Substitutions in a minibinder against the Leptospira interrogans Gam-like protein

The target was the Gam-like protein from Leptospira interrogans.

Target sequence: MFGNVDTVRERFALSEKQLDEISKINEKHKKEHLKWLQKISPIEIKLEGLLMEPNVDLVKIRKLLVEIGKYSAEIRINQISHRLAIEKVLTQDQKSKIKEQRPESKFPVNLFSPERIILPIQGILH

Starting binder sequence: MTFEEIEEAADKALNFIVTLILGDEEDAEEVLEGYSPKEQAIMRAFARYYDTGDLSDLRAYREAIQ

All structures and effects on binding here were computational predictions, not measurements.

1. The Asn15Gln variant, set against the starting design, was predicted to bind tighter. In binder helix 1, Asn15 had hydrogen-bonded to target Asn26. The longer Gln15 only grazed that residue and target Phe2, Gly3 and Asn4, while binder Asp24 lost its packing on target Lys99. These contacts did not explain the gain. The variant became the incumbent, the design on which the next step was built.

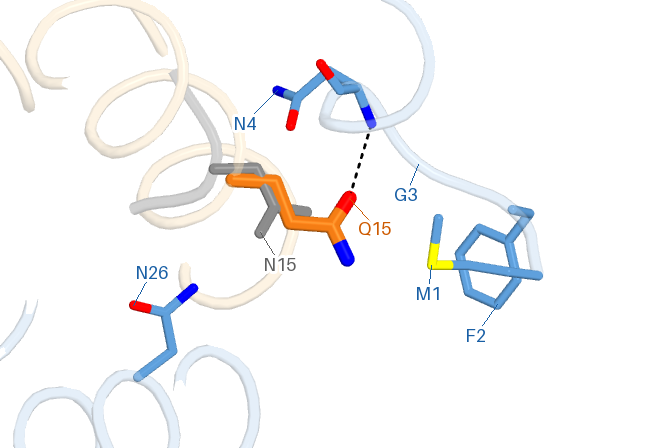
Asn15Gln, with the old side chain in gray, the new one in orange, and target Met1, Phe2, Gly3, Asn4 and Asn26 in blue. In every panel, a dashed line is a polar contact in that particular model; the text follows the consensus of the predictions, so the two can differ.

2. The substitution set Ile21Asn/Leu58Val was predicted to underperform the incumbent by a wide margin. Binder Ile21 in helix 1 had packed against target Ile86, and binder Leu58 in helix 4 had brushed target Leu37 and Ile40. The variant could not be placed reliably on the target. A polar amide is probably a poor partner for Ile86, but the substitutions were not tested separately. Both were dropped.

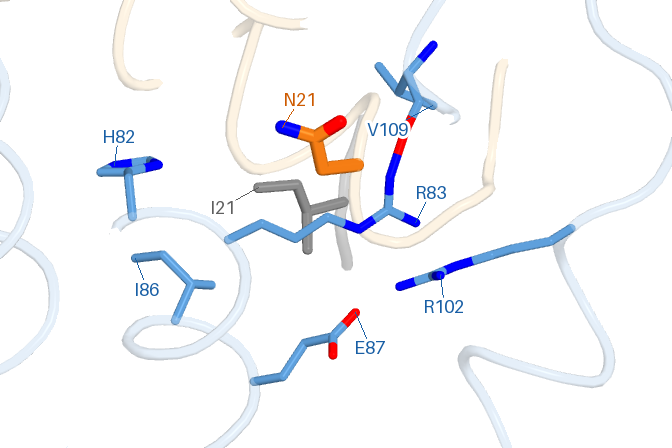
Ile21Asn laid onto the earlier pose, near target His82, Arg83, Ile86 and Arg102.

3. Leu22Ile, at the end of binder helix 1, was computed to disfavor binding strongly. Leu22 had nestled against target Val8, Leu90 and Ile98, whereas isoleucine met Val8, Phe12, Ile86 and Leu90. Elsewhere, binder Asp51 lost its packing on target Leu111, and binder Arg62 on target Ser41. The branched side chain may have seated this design differently, but its surroundings stayed hydrophobic, and the contacts did not account for so large a loss. The incumbent stood.

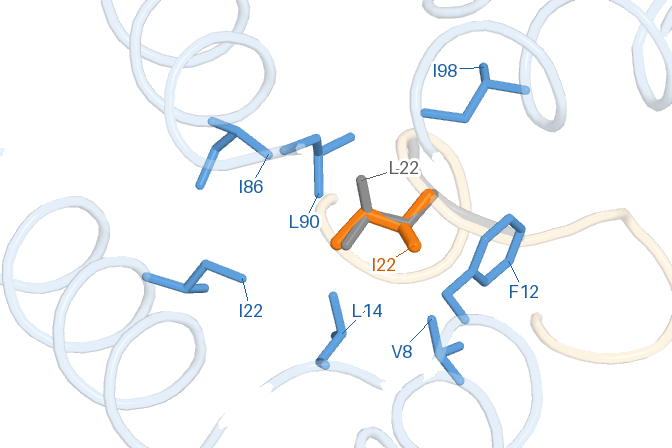
Leu22Ile among target Val8, Phe12, Ile86, Leu90 and Ile98.

4. Applied to the incumbent, Asp11Asn/Leu22Tyr was predicted to disfavor binding. The binder adopted a different pose. In its helix 1, position 11 exchanged a salt bridge with target Lys30 for a hydrogen bond to target Gln38. Binder Tyr22 lay away from the hydrophobic patch that leucine had occupied, packing on target Asn26, His29, Lys30, His33 and His82 and hydrogen-bonding to His33 and Asn78. The ring may have been too large for the patch, or the lost charge may have freed the helix. Neither substitution was kept.

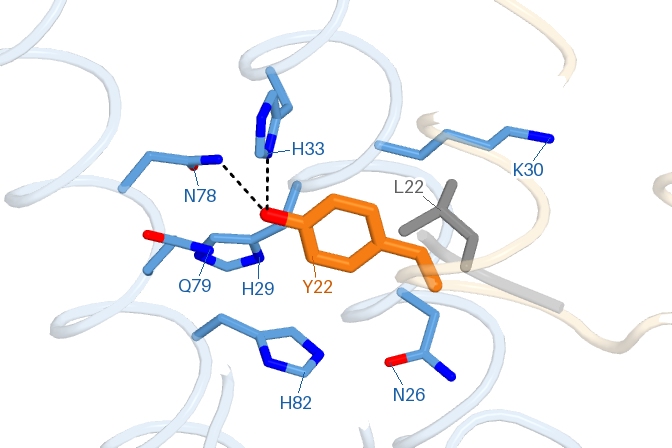
Leu22Tyr, with the old binder laid onto the new pose, near target Asn26, His33, Asn78 and His82.

5. As for the Phe46Val variant, it was expected to bind the target far worse. Phe46 in binder helix 3 had rested on target His33, and with valine no dependable complex emerged. The short side chain probably could not replace the ring against the histidine, and it may also have loosened the binder's own packing. Phe46 stayed.

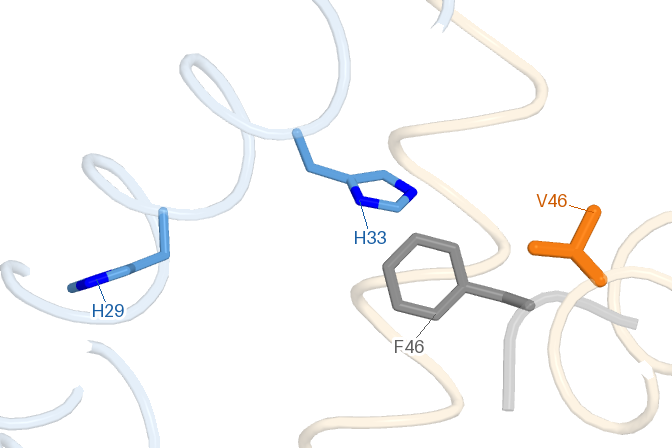
Phe46Val beside target His29 and His33.

6. Compared with the incumbent, the Leu20Tyr/Val31Tyr/Arg48Glu variant was predicted to bind much more weakly. Binder Leu20 in helix 1 had packed on target Phe107, and binder Val31 in helix 2 on target Asn4. Binder Arg48 in helix 3 had no consistent target partner. The variant's placement was uncertain. Crowding by the tyrosines or the charge reversal could have been responsible, and the set was discarded.

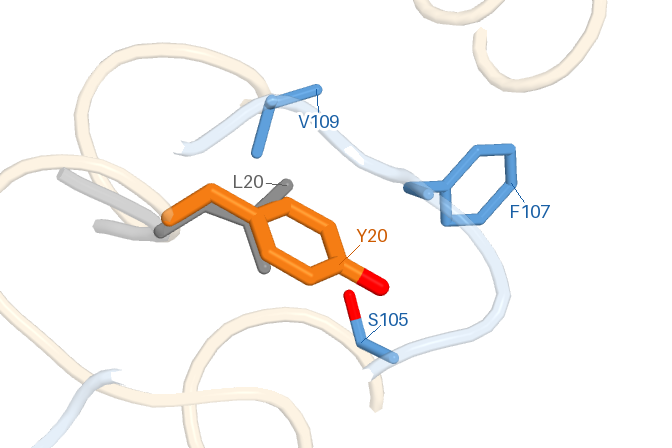
Leu20Tyr near target Ser105, Phe107 and Val109.

7. The set Ala28Tyr/Leu58Tyr/Arg62Asn stood far below the incumbent in predicted binding. In binder helix 4, Arg62 had formed a salt bridge with target Glu44 and lain against target Leu37 and Ser41. In the shifted pose, binder Asn62 held no steady contact, although Tyr58 reached target Leu37. In binder helix 2, Tyr28 lost the packing that alanine had made on target Phe107, and Glu25 left that ring too. The salt bridge from binder Asp24 to target Arg11 also disappeared. These losses plausibly added up, and the set was dropped.

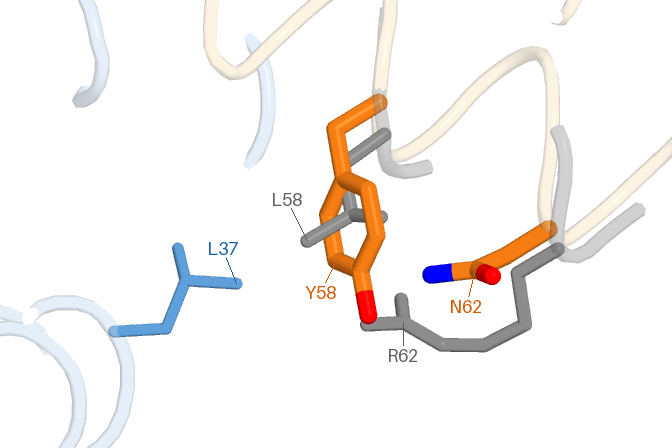
Arg62Asn and Leu58Tyr near target Leu37, with the old binder laid onto the new pose.

8. Asp11Asn alone, within binder helix 1, was computed to disfavor binding heavily. Asp11 had formed a salt bridge with target Lys30 while sitting near the like charge of target Glu27. Asparagine, similar in size but neutral, gave no trustworthy pose. This suggested that the attraction to Lys30 mattered more than the repulsion from Glu27. The milder loss in step 4 may have reflected the alternative pose found with binder Tyr22. Asp11 was retained.

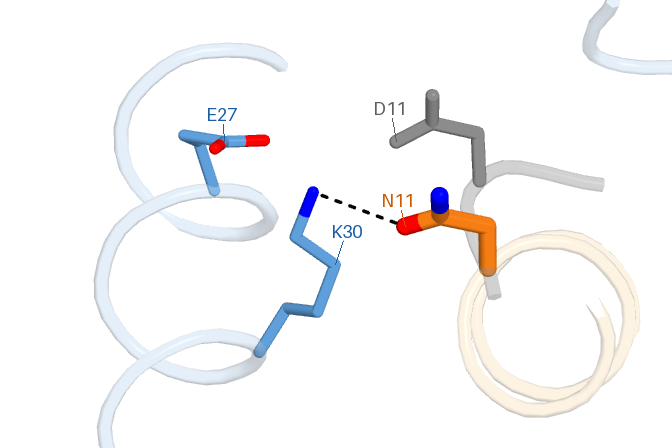
Asp11Asn beside target Glu27 and Lys30.

9. Introduced into the incumbent, Leu14Tyr/Leu22Ile/Tyr50Lys sharply disfavored predicted binding. Binder Leu14 in helix 1 had sat among target Asn26, His29, Lys30 and His82. Binder Tyr50 in helix 3 had hydrogen-bonded to target His82 and the backbone of target Gln79 and Arg83. No reliable pose was obtained. Lysine may have been repelled by Arg83, but the set also included Leu22Ile, which had fared badly alone, so the cause remained open. Nothing was carried forward.

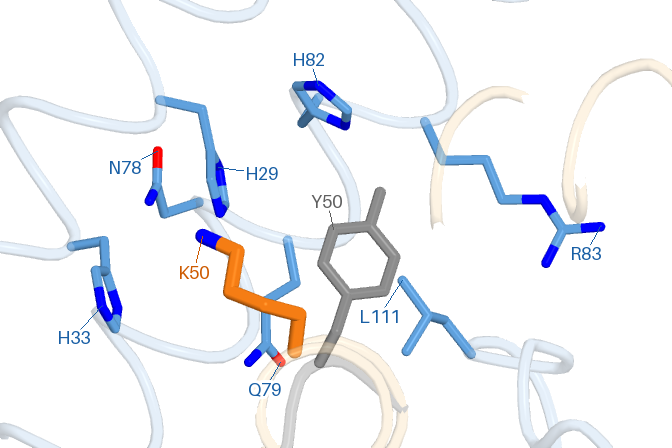
Tyr50Lys laid onto the earlier pose, near target Gln79, His82, Arg83 and Leu111.

10. For the Asp51Ser variant, the prediction was worse binding to the target. Asp51 in binder helix 3 had paired with target Arg116 and packed on target Pro108 and Leu111, whereas serine kept only Pro108. The pose shifted, and target Phe107 met binder Ala47 in place of Glu25 and Ala28. New hydrogen bonds to target Ser105 and the Lys106 backbone apparently did not make up for the lost salt bridge and packing. Asp51 stayed.

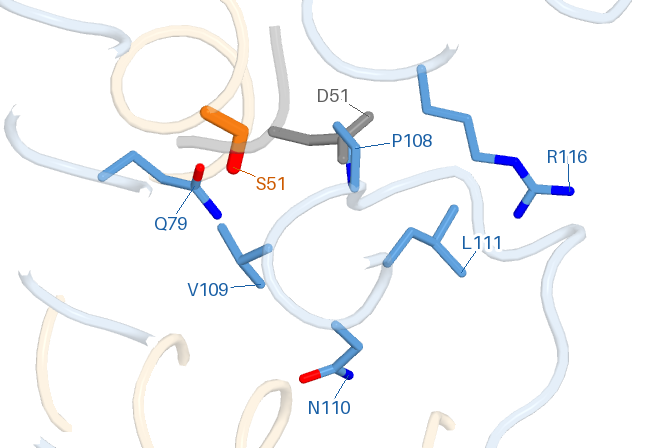
Asp51Ser near target Pro108, Leu111 and Arg116.

11. Against the incumbent, the Leu14Lys/Ile65Met variant was predicted to be a far weaker binder. Binder Leu14 had filled the site between target Asn26, His29, Lys30 and His82, while Ile65 in binder helix 4 had only skimmed target Leu37. The variant had no well-defined placement. Burying a positive charge beside Lys30 was a plausible cause, though that substitution was not isolated. Both were dropped.

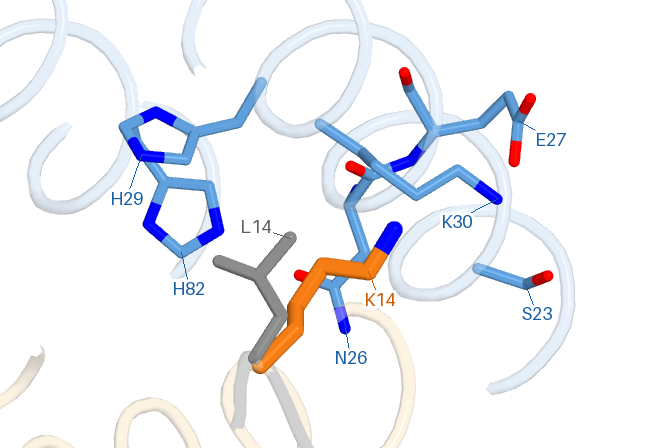
Leu14Lys laid onto the earlier pose, among target Asn26, His29, Lys30 and His82.

12. The substitution set Leu14Phe/Leu22Ile/Tyr50Asp was predicted to outperform the incumbent. Binder Phe14 kept leucine's partners and added target His33, as might suit an aromatic ring among histidines. Binder Asp50 gave up the tyrosine's hydrogen bonds but formed a salt bridge with target Arg83 and a backbone hydrogen bond to target Arg76. Binder Ile22 packed on target Val8, Phe12 and Leu90. The pose shifted, bringing binder Ile17 onto target His82 and binder Val18 onto target Ile86. Since Leu22Ile alone had been strongly unfavorable, its effect seemed to depend on, or be outweighed by, its companions. All three substitutions entered the new incumbent.

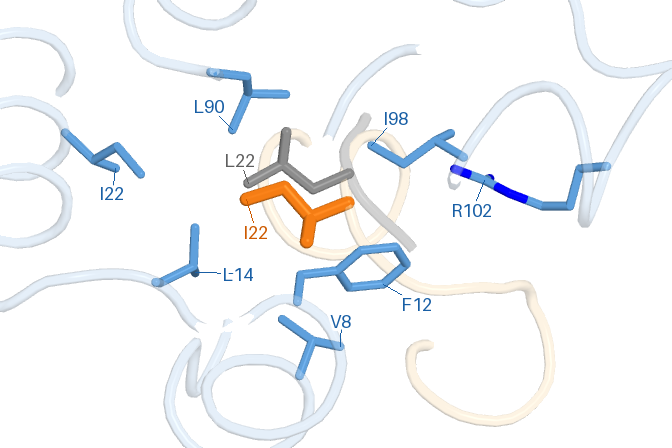
Leu22Ile with target Val8, Phe12, Leu90, Ile98 and Arg102.

13. Asp27Ile, within binder helix 2, had a roughly neutral influence on computed binding. Asp27 had packed on target Thr7 and Val8 and formed a salt bridge with target Arg11. In a shifted pose, isoleucine lay against Thr7 and Arg11, so nonpolar packing may have offset the lost charge pair. The incumbent kept Asp27.

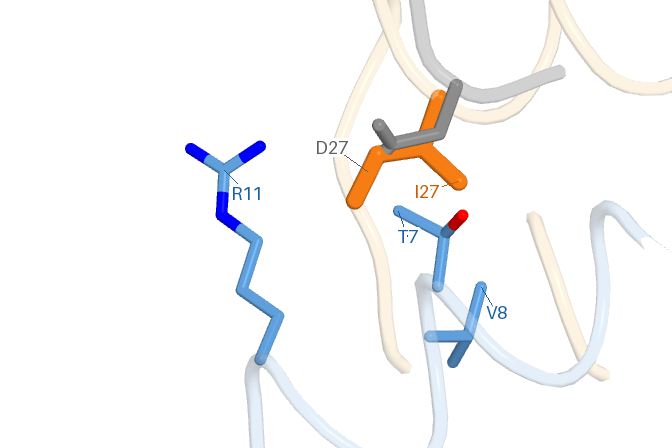
Asp27Ile beside target Thr7, Val8 and Arg11.

14. Applied to the incumbent, Glu7Arg/Ile21Pro/Asp51Met was predicted to disfavor binding severely. Glu7 in binder helix 1 had formed a salt bridge with target Lys30. Binder Ile21 had packed on target Arg83, Ile86 and Phe107, and binder Asp51 had made a backbone hydrogen bond to target Arg116. No credible complex emerged. Arginine could have repelled Lys30, proline could have distorted helix 1, and methionine removed a negative charge near Arg116. Their shares could not be separated, and the set was rejected.

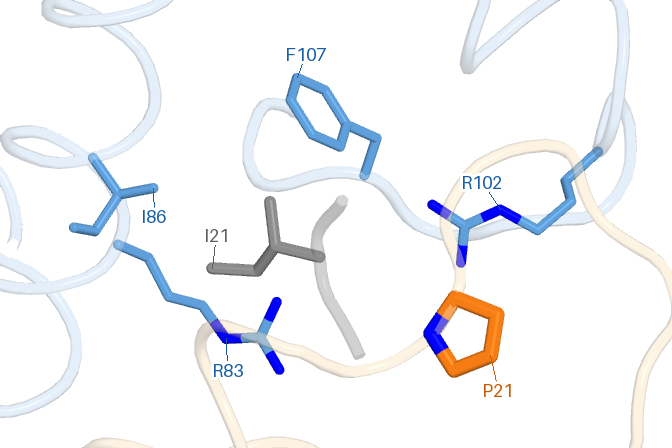
Ile21Pro laid onto the earlier pose, near target Arg83, Ile86, Arg102 and Phe107.

15. As for the Gly23Asn variant, it was expected to bind much worse. Gly23, in the loop after binder helix 1, had made a backbone hydrogen bond to target Arg102. Asparagine lost it and lightly touched target Thr7 and Val8. As the pose shifted, binder Phe3 came off target Leu34 and binder Asp27 off target Val8. Glycine may have permitted a turn that a side chain disturbed, and it was retained.

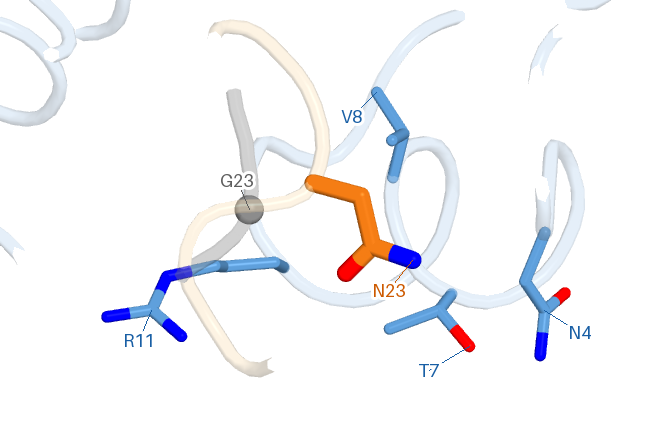
Gly23Asn near target Asn4, Thr7, Val8 and Arg11.

16. The Ile21Tyr/Val31Ala variant, compared with the incumbent, was predicted to bind tighter. Binder Tyr21 kept the packing on target Arg83, Ile86 and Phe107 and extended it to His82, though this position lost its backbone hydrogen bond to target Arg102. Binder Ala31 settled against target Asn4, which valine had only grazed. Binder Ile22 gained target Ile98, while binder Asp50 lost packing on target Gln79 and Arg83. A larger ring at one site and a smaller side chain at the other may have improved the fit together. Both were carried forward.

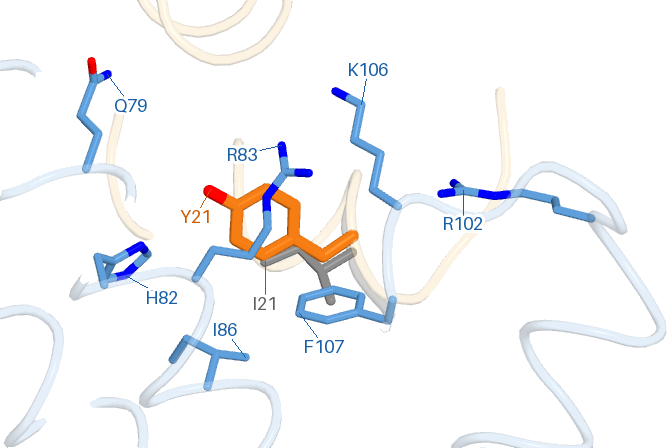
Ile21Tyr among target His82, Arg83, Ile86, Arg102 and Phe107.

17. The set Asp11Tyr/Phe14Gln/Asp27Gln fell far short of the incumbent in predicted binding. It removed the charges that paired binder Asp11 with target Lys30 and binder Asp27 with target Arg11, along with the ring lying against target His29, His33 and His82. The variant could not be positioned with confidence. Steps 8 and 13 suggested that the charge at binder position 11 mattered more than that at 27, but this step isolated none of the substitutions. The incumbent stood.

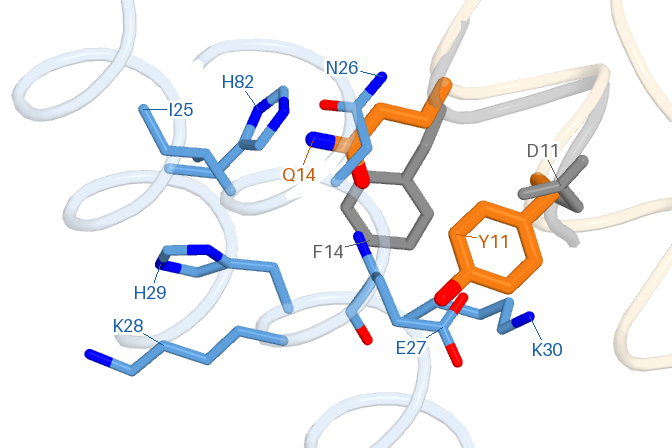
Phe14Gln and Asp11Tyr laid onto the earlier pose, near target Asn26, Glu27, His29, Lys30 and His82.

The best design overall came from step 16 and was predicted to bind far better than the start. It carried Leu14Phe/Asn15Gln/Ile21Tyr/Leu22Ile/Val31Ala/Tyr50Asp, and its interface was modelled with confidence.

Final binder sequence: MTFEEIEEAADKAFQFIVTLYIGDEEDAEEALEGYSPKEQAIMRAFARYDDTGDLSDLRAYREAIQ

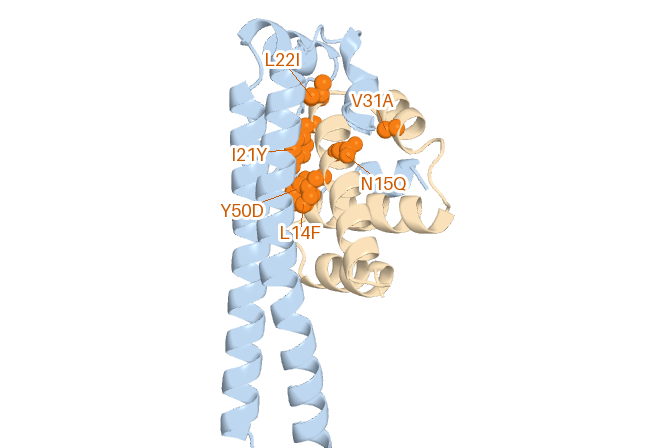
The whole final complex, with the target in pale blue, the binder in pale orange, and side chains that differ from the start as orange spheres.

The predictions favored a binder whose helix 1 carried the central packing. This meant an aromatic Phe14 against target His29, His33 and His82, a large Tyr21 against target Arg83, Ile86 and Phe107, and an aliphatic residue at binder position 22 in the patch of target Val8, Phe12, Leu90 and Ile98. They also favored binder Gln15 and a small Ala31 near the target's N-terminus, Gly23 in the binder loop, and the ring of binder Phe46 on target His33. Of the retained substitutions, only Asn15Gln was shown to help alone, and Leu22Ile succeeded only in combination.

Around that core, the favored design matched the target's charges: binder Glu7 and Asp11 with target Lys30, binder Asp50 with target Arg83, binder Asp51 with target Arg116, and binder Arg62 with target Glu44. The charge on binder Asp27 appeared replaceable. In the binder, the predictions argued against neutralizing Asp11 or Asp51, shrinking Phe46 or replacing Gly23. Less directly, from combined substitutions, they argued against lysine or glutamine at 14, asparagine or proline at 21, tyrosine at 22, and positive charges facing target Lys30 or Arg83.